# Fitting a helical minibinder to a charged face of a DUF4160 protein

Charged side chains are comfortable in water, and a binder that covers them has to replace the interactions they give up. That is the problem at this site on a DUF4160 domain-containing protein from Alphaproteobacteria, where acidic and basic residues sit side by side across strands and loops.

Target sequence: MPVIFRQDGFRFFFYSNEGSPLEPIHVHVRKGEGDAKFWLSPVGLAASDGFDARTLRQLEKIVQDRATFIERAWHEHFG

Starting minibinder, 85 residues: HHLSRREARRIGFRIYQRIRNEVARRNPNASGRDIFKIAMHRFIVKYAEPLYRAAGLSDDEAKARKARQLDLLENGDHDAVKASF

A model of the two together, with the target as the first chain:
């Protein structure tokens, strides 16, 4: 539900009400039919569907470049 | 003629299961929850609206139902998403 930011037509967001405090920090990404999950610390692809390899590399770089912001938003959202 | 609601649900379930199996194969280390979220997203985005129109919903009704289902999924309301079909 909470979109953390948008970049290049991608939505970067957290799922609400997942109740998964045991998972490492992560972010979900969507654009059109494409879907991906990235871990943070360290940044790495967890799962994906509908994105090609070039797009996944682009997304990884965005997550790396924005990692501090995403981590801050995570702690604000999940505490 | 249009599909009955029951026929549309049966077809939808088969499509979802095919997607789920494919997503699981391509993401062997993903959790069952992640596989559900990814597969359900693809089903809703790619197949739900055409299936609703085949079942007799108008373009506006199908689009509205799709939007609601995506919102439920993004809020983590997995039981509500399943019940919405």
């Amino acid at each position: 539900m909470p979109v953390i930011f948008r970049q290049d037509g991608f939505r970067f967001f957290f799922y609400s009400n997942e109740g998964s405090p045991l998972e490492p920090i992560h972010v979900h990404v969507r654009k059109g039919e494409g879907d991906a999950k990235f871990w943070l610390s360290p940044v790495g692809l967890a799962a994906s569907d509908g994105f090609d390899a070039r797009t996944l590399r682009q997304l990884e770089k965005i997550v790396q470049d924005r990692a501090t912001f995403i981590e801050r938003a995570w702690h604000e959202h999940f505490g | 003629h249009h599909l009955s609601r029951r026929e549309a649900r049966r077809i939808g379930f088969r499509i979802y299961q095919r997607i789920r199996n494919e997503v699981a194969r391509r993401n062997p280390n993903a959790s069952g929850r992640d596989i559900f979220k990814i597969a359900m997203h693809r089903f809703i985005v790619k197949y739900a609206e055409p299936l609703y129109r085949a079942a007799g919903l108008s373009d506006d009704e199908a689009k509205a139902r799709k939007a609601r289902q995506l919102d439920l999924l993004e809020n983590g309301d997995h039981d509500a998403v399943k019940a919405s079909f």

All structures and outcomes here came from computational predictions of the interface, not from measurements.

In the starting model, the binder's second helix made most of the contacts, helped by the preceding loop and the third helix. Each mutant was built on, and compared with, the best design so far, called the working design.

## V45A

After V45A, the binder was predicted to hold the target far more loosely than the starting design did. Binder V45, in the second helix, had rested against target E33. With alanine, the model found no reliable binding position. Removing two methyl groups may have taken away support that this version of the interface needed. The mutation was dropped.

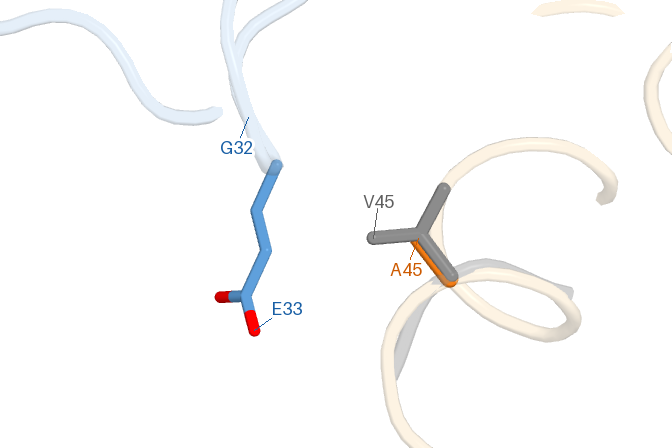
V45A laid onto the earlier design's pose, with the old side chain in gray, the new one in orange, and target G32 and E33 in blue. Each close-up shows one of several predicted models, with close polar atoms joined by dashes; the discussion ignores those that don't recur across predictions.

## D34E and L73F

Together, D34E and L73F made the binder far less potent in predicted binding. Binder D34, in the second helix, had formed a salt bridge with target K37 while sitting near the like-charged target E23. Binder L73, in the third helix, had only grazed target Y15 and R30. Both replacements were larger, so crowding was plausible, but no dependable complex emerged to show which mattered. Neither was kept.

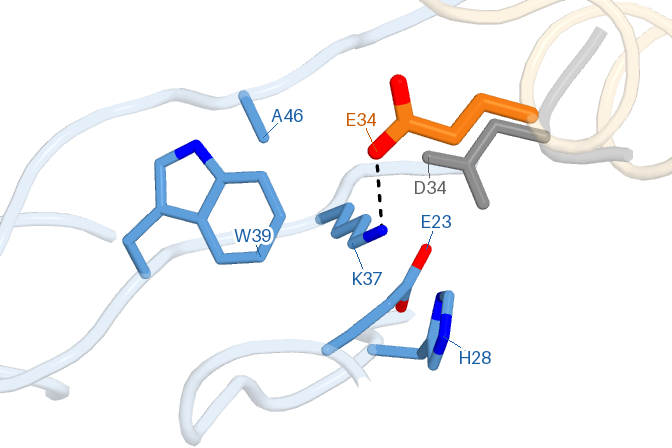
D34E with target E23, H28, K37, W39 and A46.

## N27W and K37F

If tested, the N27W and K37F mutant would be expected to fall far behind the working design. Binder N27, in the loop before the second helix, had touched target A47 and hydrogen-bonded to the backbone of target S48. Binder K37, in that helix, had lain against target Y15 and paired with target E18. The aromatic replacements removed a compact amide and a positive charge, and either loss could explain why the mutant had no convincing placement. It was discarded.

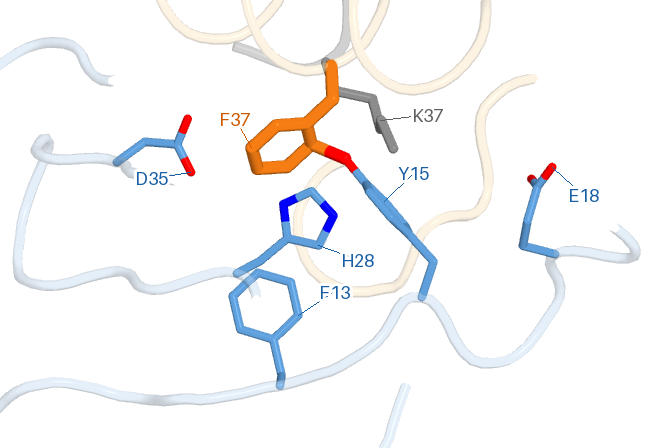
Binder K37F with target F13, Y15, E18, H28 and D35.

## K46I and E74Q

With K46I and E74Q, the modelled grip was much looser. Binder K46, in the second helix, had leaned on target E33. Binder E74, in the third, had formed salt bridges with target R11 and R30 and a backbone hydrogen bond with target M1. Glutamine keeps glutamate's shape but cannot balance an arginine's charge. That was a likely cost, although K46I may also have contributed to the uncertain binding position. The starting design stayed.

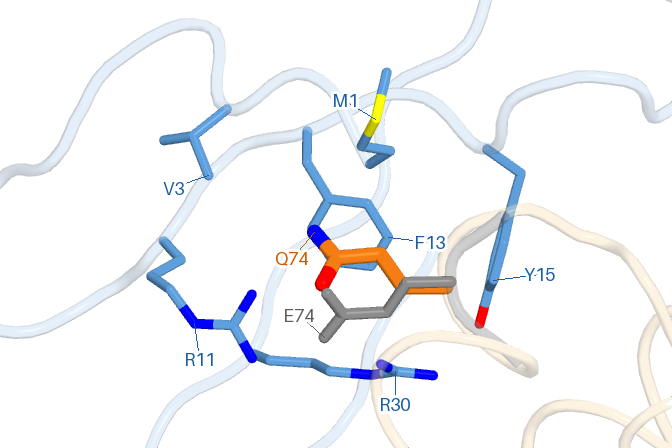
E74Q laid onto the earlier design's pose, near target M1, R11, F13 and R30.

## F13K

F13K rendered the binder more potent in predicted binding. This position in the binder's first helix had no steady contact with the target as either phenylalanine or lysine. Elsewhere, binder E74 settled against target R30, while binder N75 lost its contact with target M1. These indirect shifts did not clearly explain the gain. F13K entered the working design.

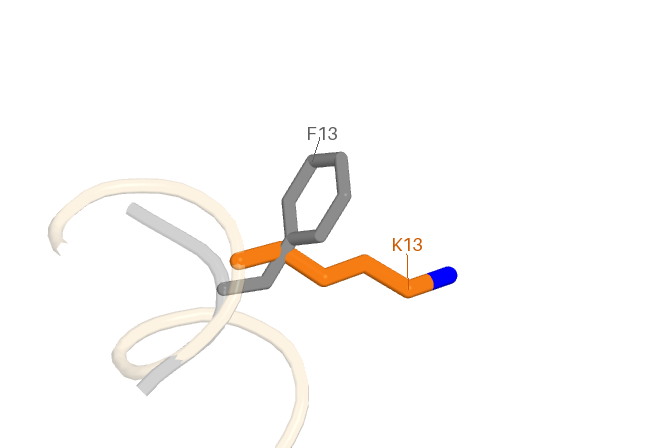
Binder F13K, with no target residue close enough to be drawn.

## N27S

The prediction put N27S far behind the new working design. The binder's loop asparagine had met target A47 and the backbone of S48, and the serine mutant could not be placed reliably. Serine can also hydrogen-bond, but it is shorter and may not have reached that backbone. Asparagine stayed.

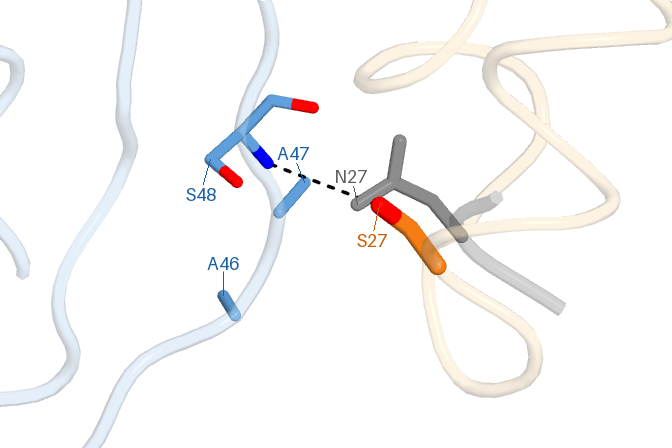
N27S with target A46, A47 and S48.

## V45L and E74L

After V45L and E74L, the predicted hold was far weaker, with no trustworthy bound arrangement. Binder V45 had only brushed target E33 in this working design, whereas binder E74 had touched target M1 and paired with target R11 and R30. Leucine offers those arginines neither charge nor side-chain hydrogen bonds. As with E74Q, suspicion fell on the lost carboxylate, but a second mutation again shared the result. Both were dropped.

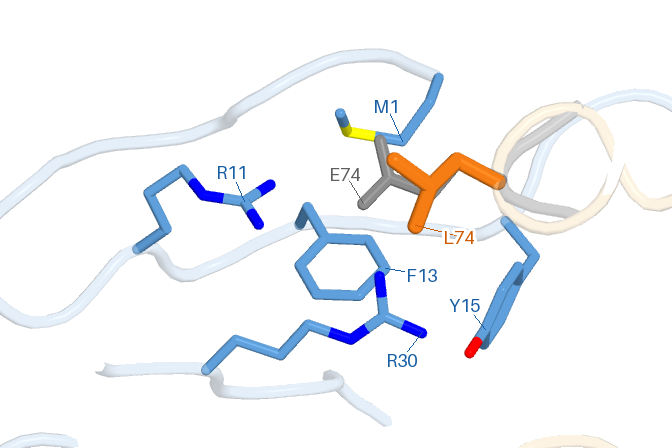
E74L laid onto the earlier design's pose, near target M1, R11, F13, Y15 and R30.

## R33K

R33K left predicted binding potency about where it was. Binder R33, early in the second helix, had formed a salt bridge with target E18 in the starting model but by now scarcely reached it. Lysine made no steady contact, and binder E74 lost its packing against target R30. The arginine apparently contributed little here, and the working design was unchanged.

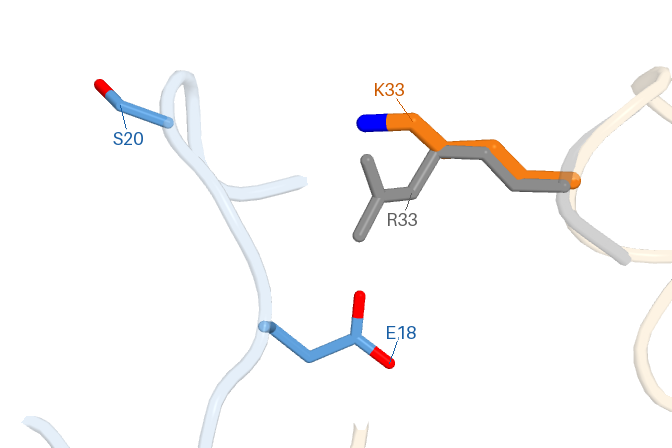
R33K with target E18 and S20.

## D34E

On its own, D34E would be expected to come out behind the working design. Glutamate kept the salt bridge to target K37 and remained near target E23, but binder I38 lost contact with target A47. The extra methylene may have disturbed the fit one helical turn away, even with the charge preserved. Aspartate was retained.

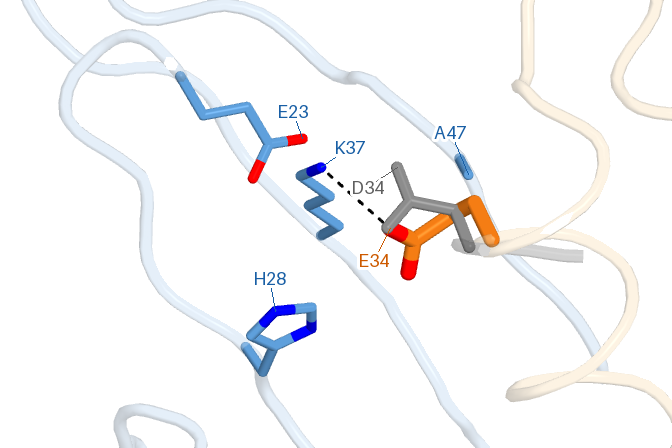
D34E with target E23, H28, K37 and A47.

## E22R and I38L

With E22R and I38L, the binder was predicted to hold on more tightly. Binder position 22, in the first helix, made no steady contact before or after. In the second helix, I38 had touched target A47 and D49, and L38 extended that patch to target D35 and S48. Binder H41 also gained contact with target D35, and binder R42 gained a salt bridge to target E33 and a hydrogen bond to its backbone.

Leucine branches farther from the backbone than isoleucine, which may have seated the helix better on the target's strands. A longer-range electrostatic contribution from E22R remained possible. Both mutations were carried forward.

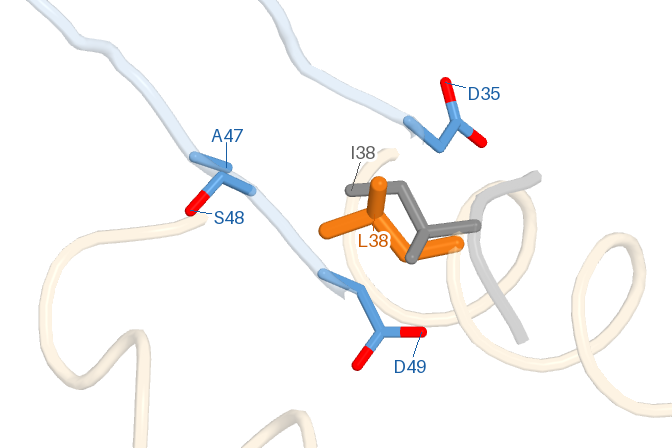
I38L with target D35, A47, S48 and D49.

## G32E

G32E gave a binder of roughly equal computed potency. Neither residue at this position, at the start of the second helix, engaged the target steadily. Binder H41 gained contact with target E33 and lost its hydrogen bond to target R30, changes that may have offset each other. The mutation was not adopted.

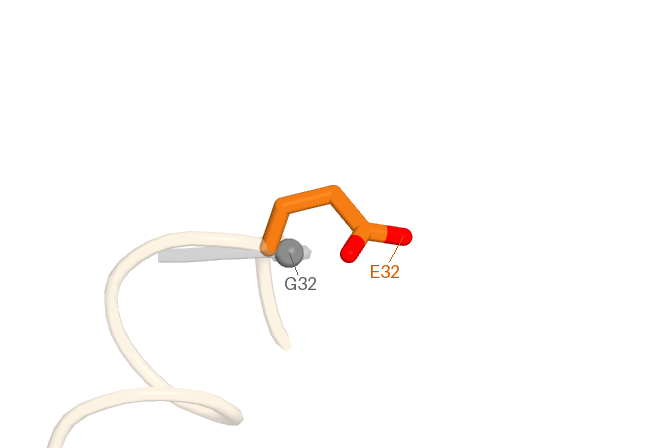
Binder G32E, with no target residue near enough to be shown.

## A30F, R42Y and G76T

In a test, the A30F, R42Y and G76T mutant would be expected to trail the working design by a wide margin. Binder loop residues A30 and G76 had only skimmed target A47 and N17, respectively. Binder R42, in the second helix, had bridged target E33 and D49 and hydrogen-bonded to the E33 backbone. Tyrosine cannot balance those acids, which could explain the lack of a credible complex, though larger loop residues might also have interfered. None was kept.

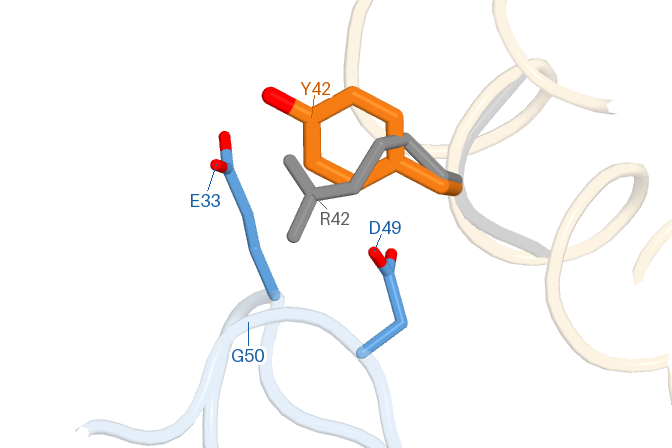
R42Y laid onto the earlier design's pose, beside target E33, D49 and G50.

## S31D and H41L

After S31D and H41L, the modelled hold loosened. Binder loop position 31 had no steady target partner in either form. At position 41, in the second helix, leucine still lay against target R30 and D35 but lost histidine's hydrogen bond to R30. Binder R42 also lost its packing against target D49. A polar ring probably suited these charged neighbors better than a hydrocarbon, although S31D was not tried separately. The pair was set aside.

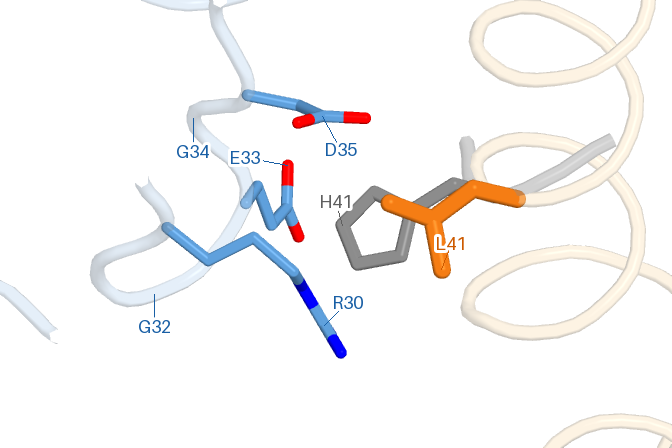
H41L with target R30, E33 and D35.

## R33E, F43L and H78Y

R33E, F43L and H78Y together raised predicted binding potency. In the binder's second helix, position 33 traded a faint contact with target E18 for one with target N17, and position 43 remained without a steady contact. In the fourth helix, Y78 hydrogen-bonded to target N17, where histidine had made no lasting contact.

Binder H41 also gained contact with target E33, binder E74 met target F13, and binder N75 hydrogen-bonded to target S16. Tyrosine's longer reach offered the most visible explanation, but no mutant isolated it. All three joined the working design.

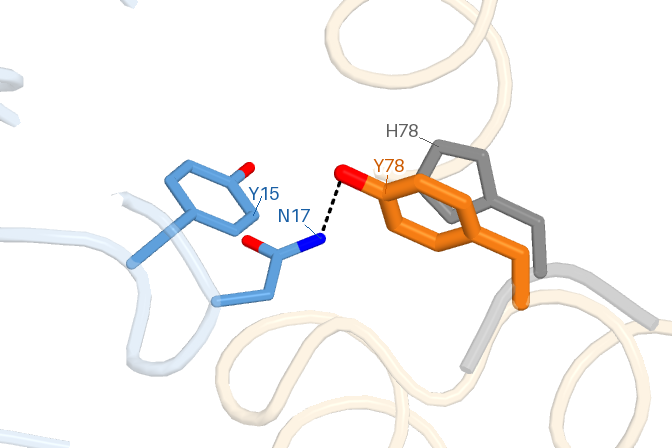
H78Y with target Y15 and N17.

## H2K, V45A and R65K

The H2K, V45A and R65K mutant was predicted to finish about level with the working design. Binder positions 2, near the N-terminus, and 65, in the third helix, had no steady target contacts before or after. A45 only grazed target E33, where valine had rested against it.

V45A had been very costly in the starting design. Contacts gained since then may have made valine dispensable, though compensation by the accompanying mutations was not excluded. The mutant was not carried forward.

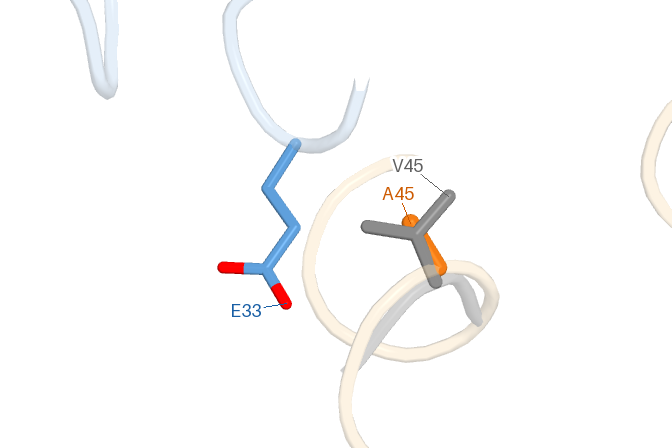
V45A beside target E33.

## H2K

With H2K alone, the predicted hold was about as tight as before. Neither histidine nor lysine in the binder's N-terminal loop made a steady contact with the target, consistent with the neutral result. Histidine stayed.

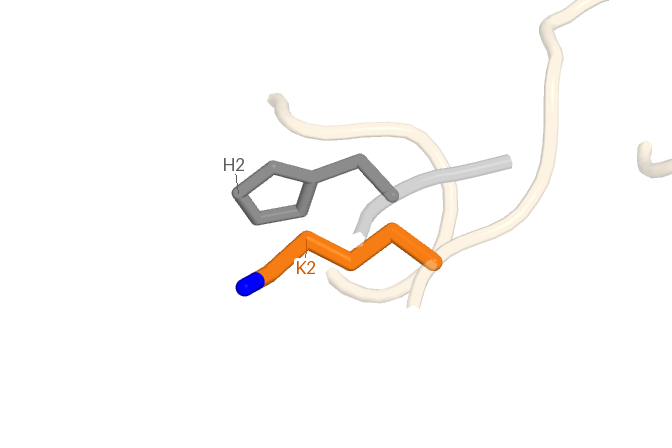
H2K, with no target residue within drawing distance.

## E33L, L70F and L73A

The binder mutations E33L, L70F and L73A lowered computed binding potency. Position 33 lost its light contact with target N17. In the third helix, positions 70 and 73 both stopped brushing target R30, although A73 still grazed target Y15.

Other losses followed: binder H41's hydrogen bond to target D35, and binder E74's contact with target F13 and backbone hydrogen bond with target S16. The two leucines may have helped position these residues, but the mutations' effects could not be separated. All were dropped.

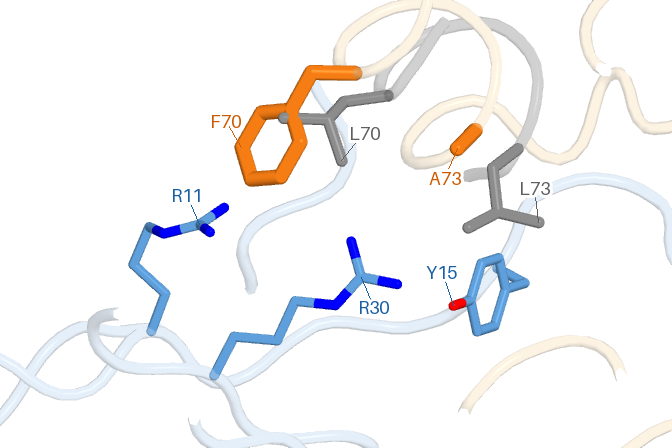
L73A and L70F with target R11, Y15 and R30.

## I15L, N21R and R65K

If tested, I15L, N21R and R65K together would be expected to roughly match the working design. Binder positions 15 and 21 lay in the first helix and 65 in the third, and none engaged the target steadily before or after. The working design stayed as it was.

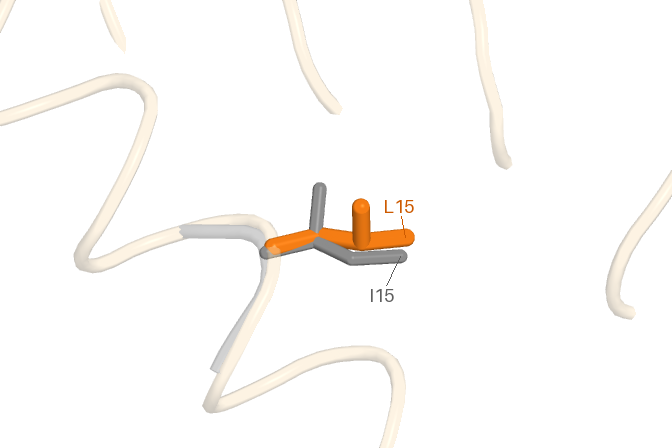
I15L, with no target residue close enough to appear.

## The final design

The best design overall carried F13K, E22R, R33E, I38L, F43L and H78Y. Its predicted binding was far better than the starting design's, and its interface was modelled with confidence.

Final sequence: HHLSRREARRIGKRIYQRIRNRVARRNPNASGEDIFKLAMHRLIVKYAEPLYRAAGLSDDEAKARKARQLDLLENGDYDAVKASF

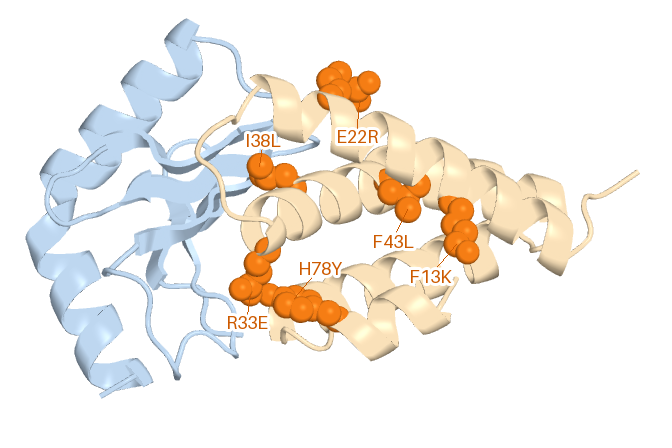
The whole final complex, with the target in pale blue, the binder in pale orange, and side chains that differ from the start as orange spheres.

## What this target wants from a binder

The predictions favored charges matched to their local partners: binder E74 against target R11 and R30, binder R42 against target E33 and D49, and a short acid, binder D34, against target K37. Between them, they favored a leucine at binder position 38, spread over target D35 and A47 to D49, and a polar H41 beside target R30 and D35. Apart from D34, these preferences were inferred from combined mutations.

Around that center, the favored design used hydrogen-bonding side chains with enough reach: binder N27 to the backbone of target S48, N75 to target S16, and Y78 to target N17. Binder K37 lay against target Y15, while binder V45 and K46 covered target E33, with valine's importance apparently depending on the rest of the design.

The predictions argued against shortening binder N27 or lengthening D34. They also disfavored combinations that neutralized binder E74, put hydrophobic or aromatic residues in place of K37, H41 or R42, or reshaped L70 and L73. Mutations away from the interface were mostly neutral, though binder F13K showed that a residue could improve predicted binding without steadily touching the target.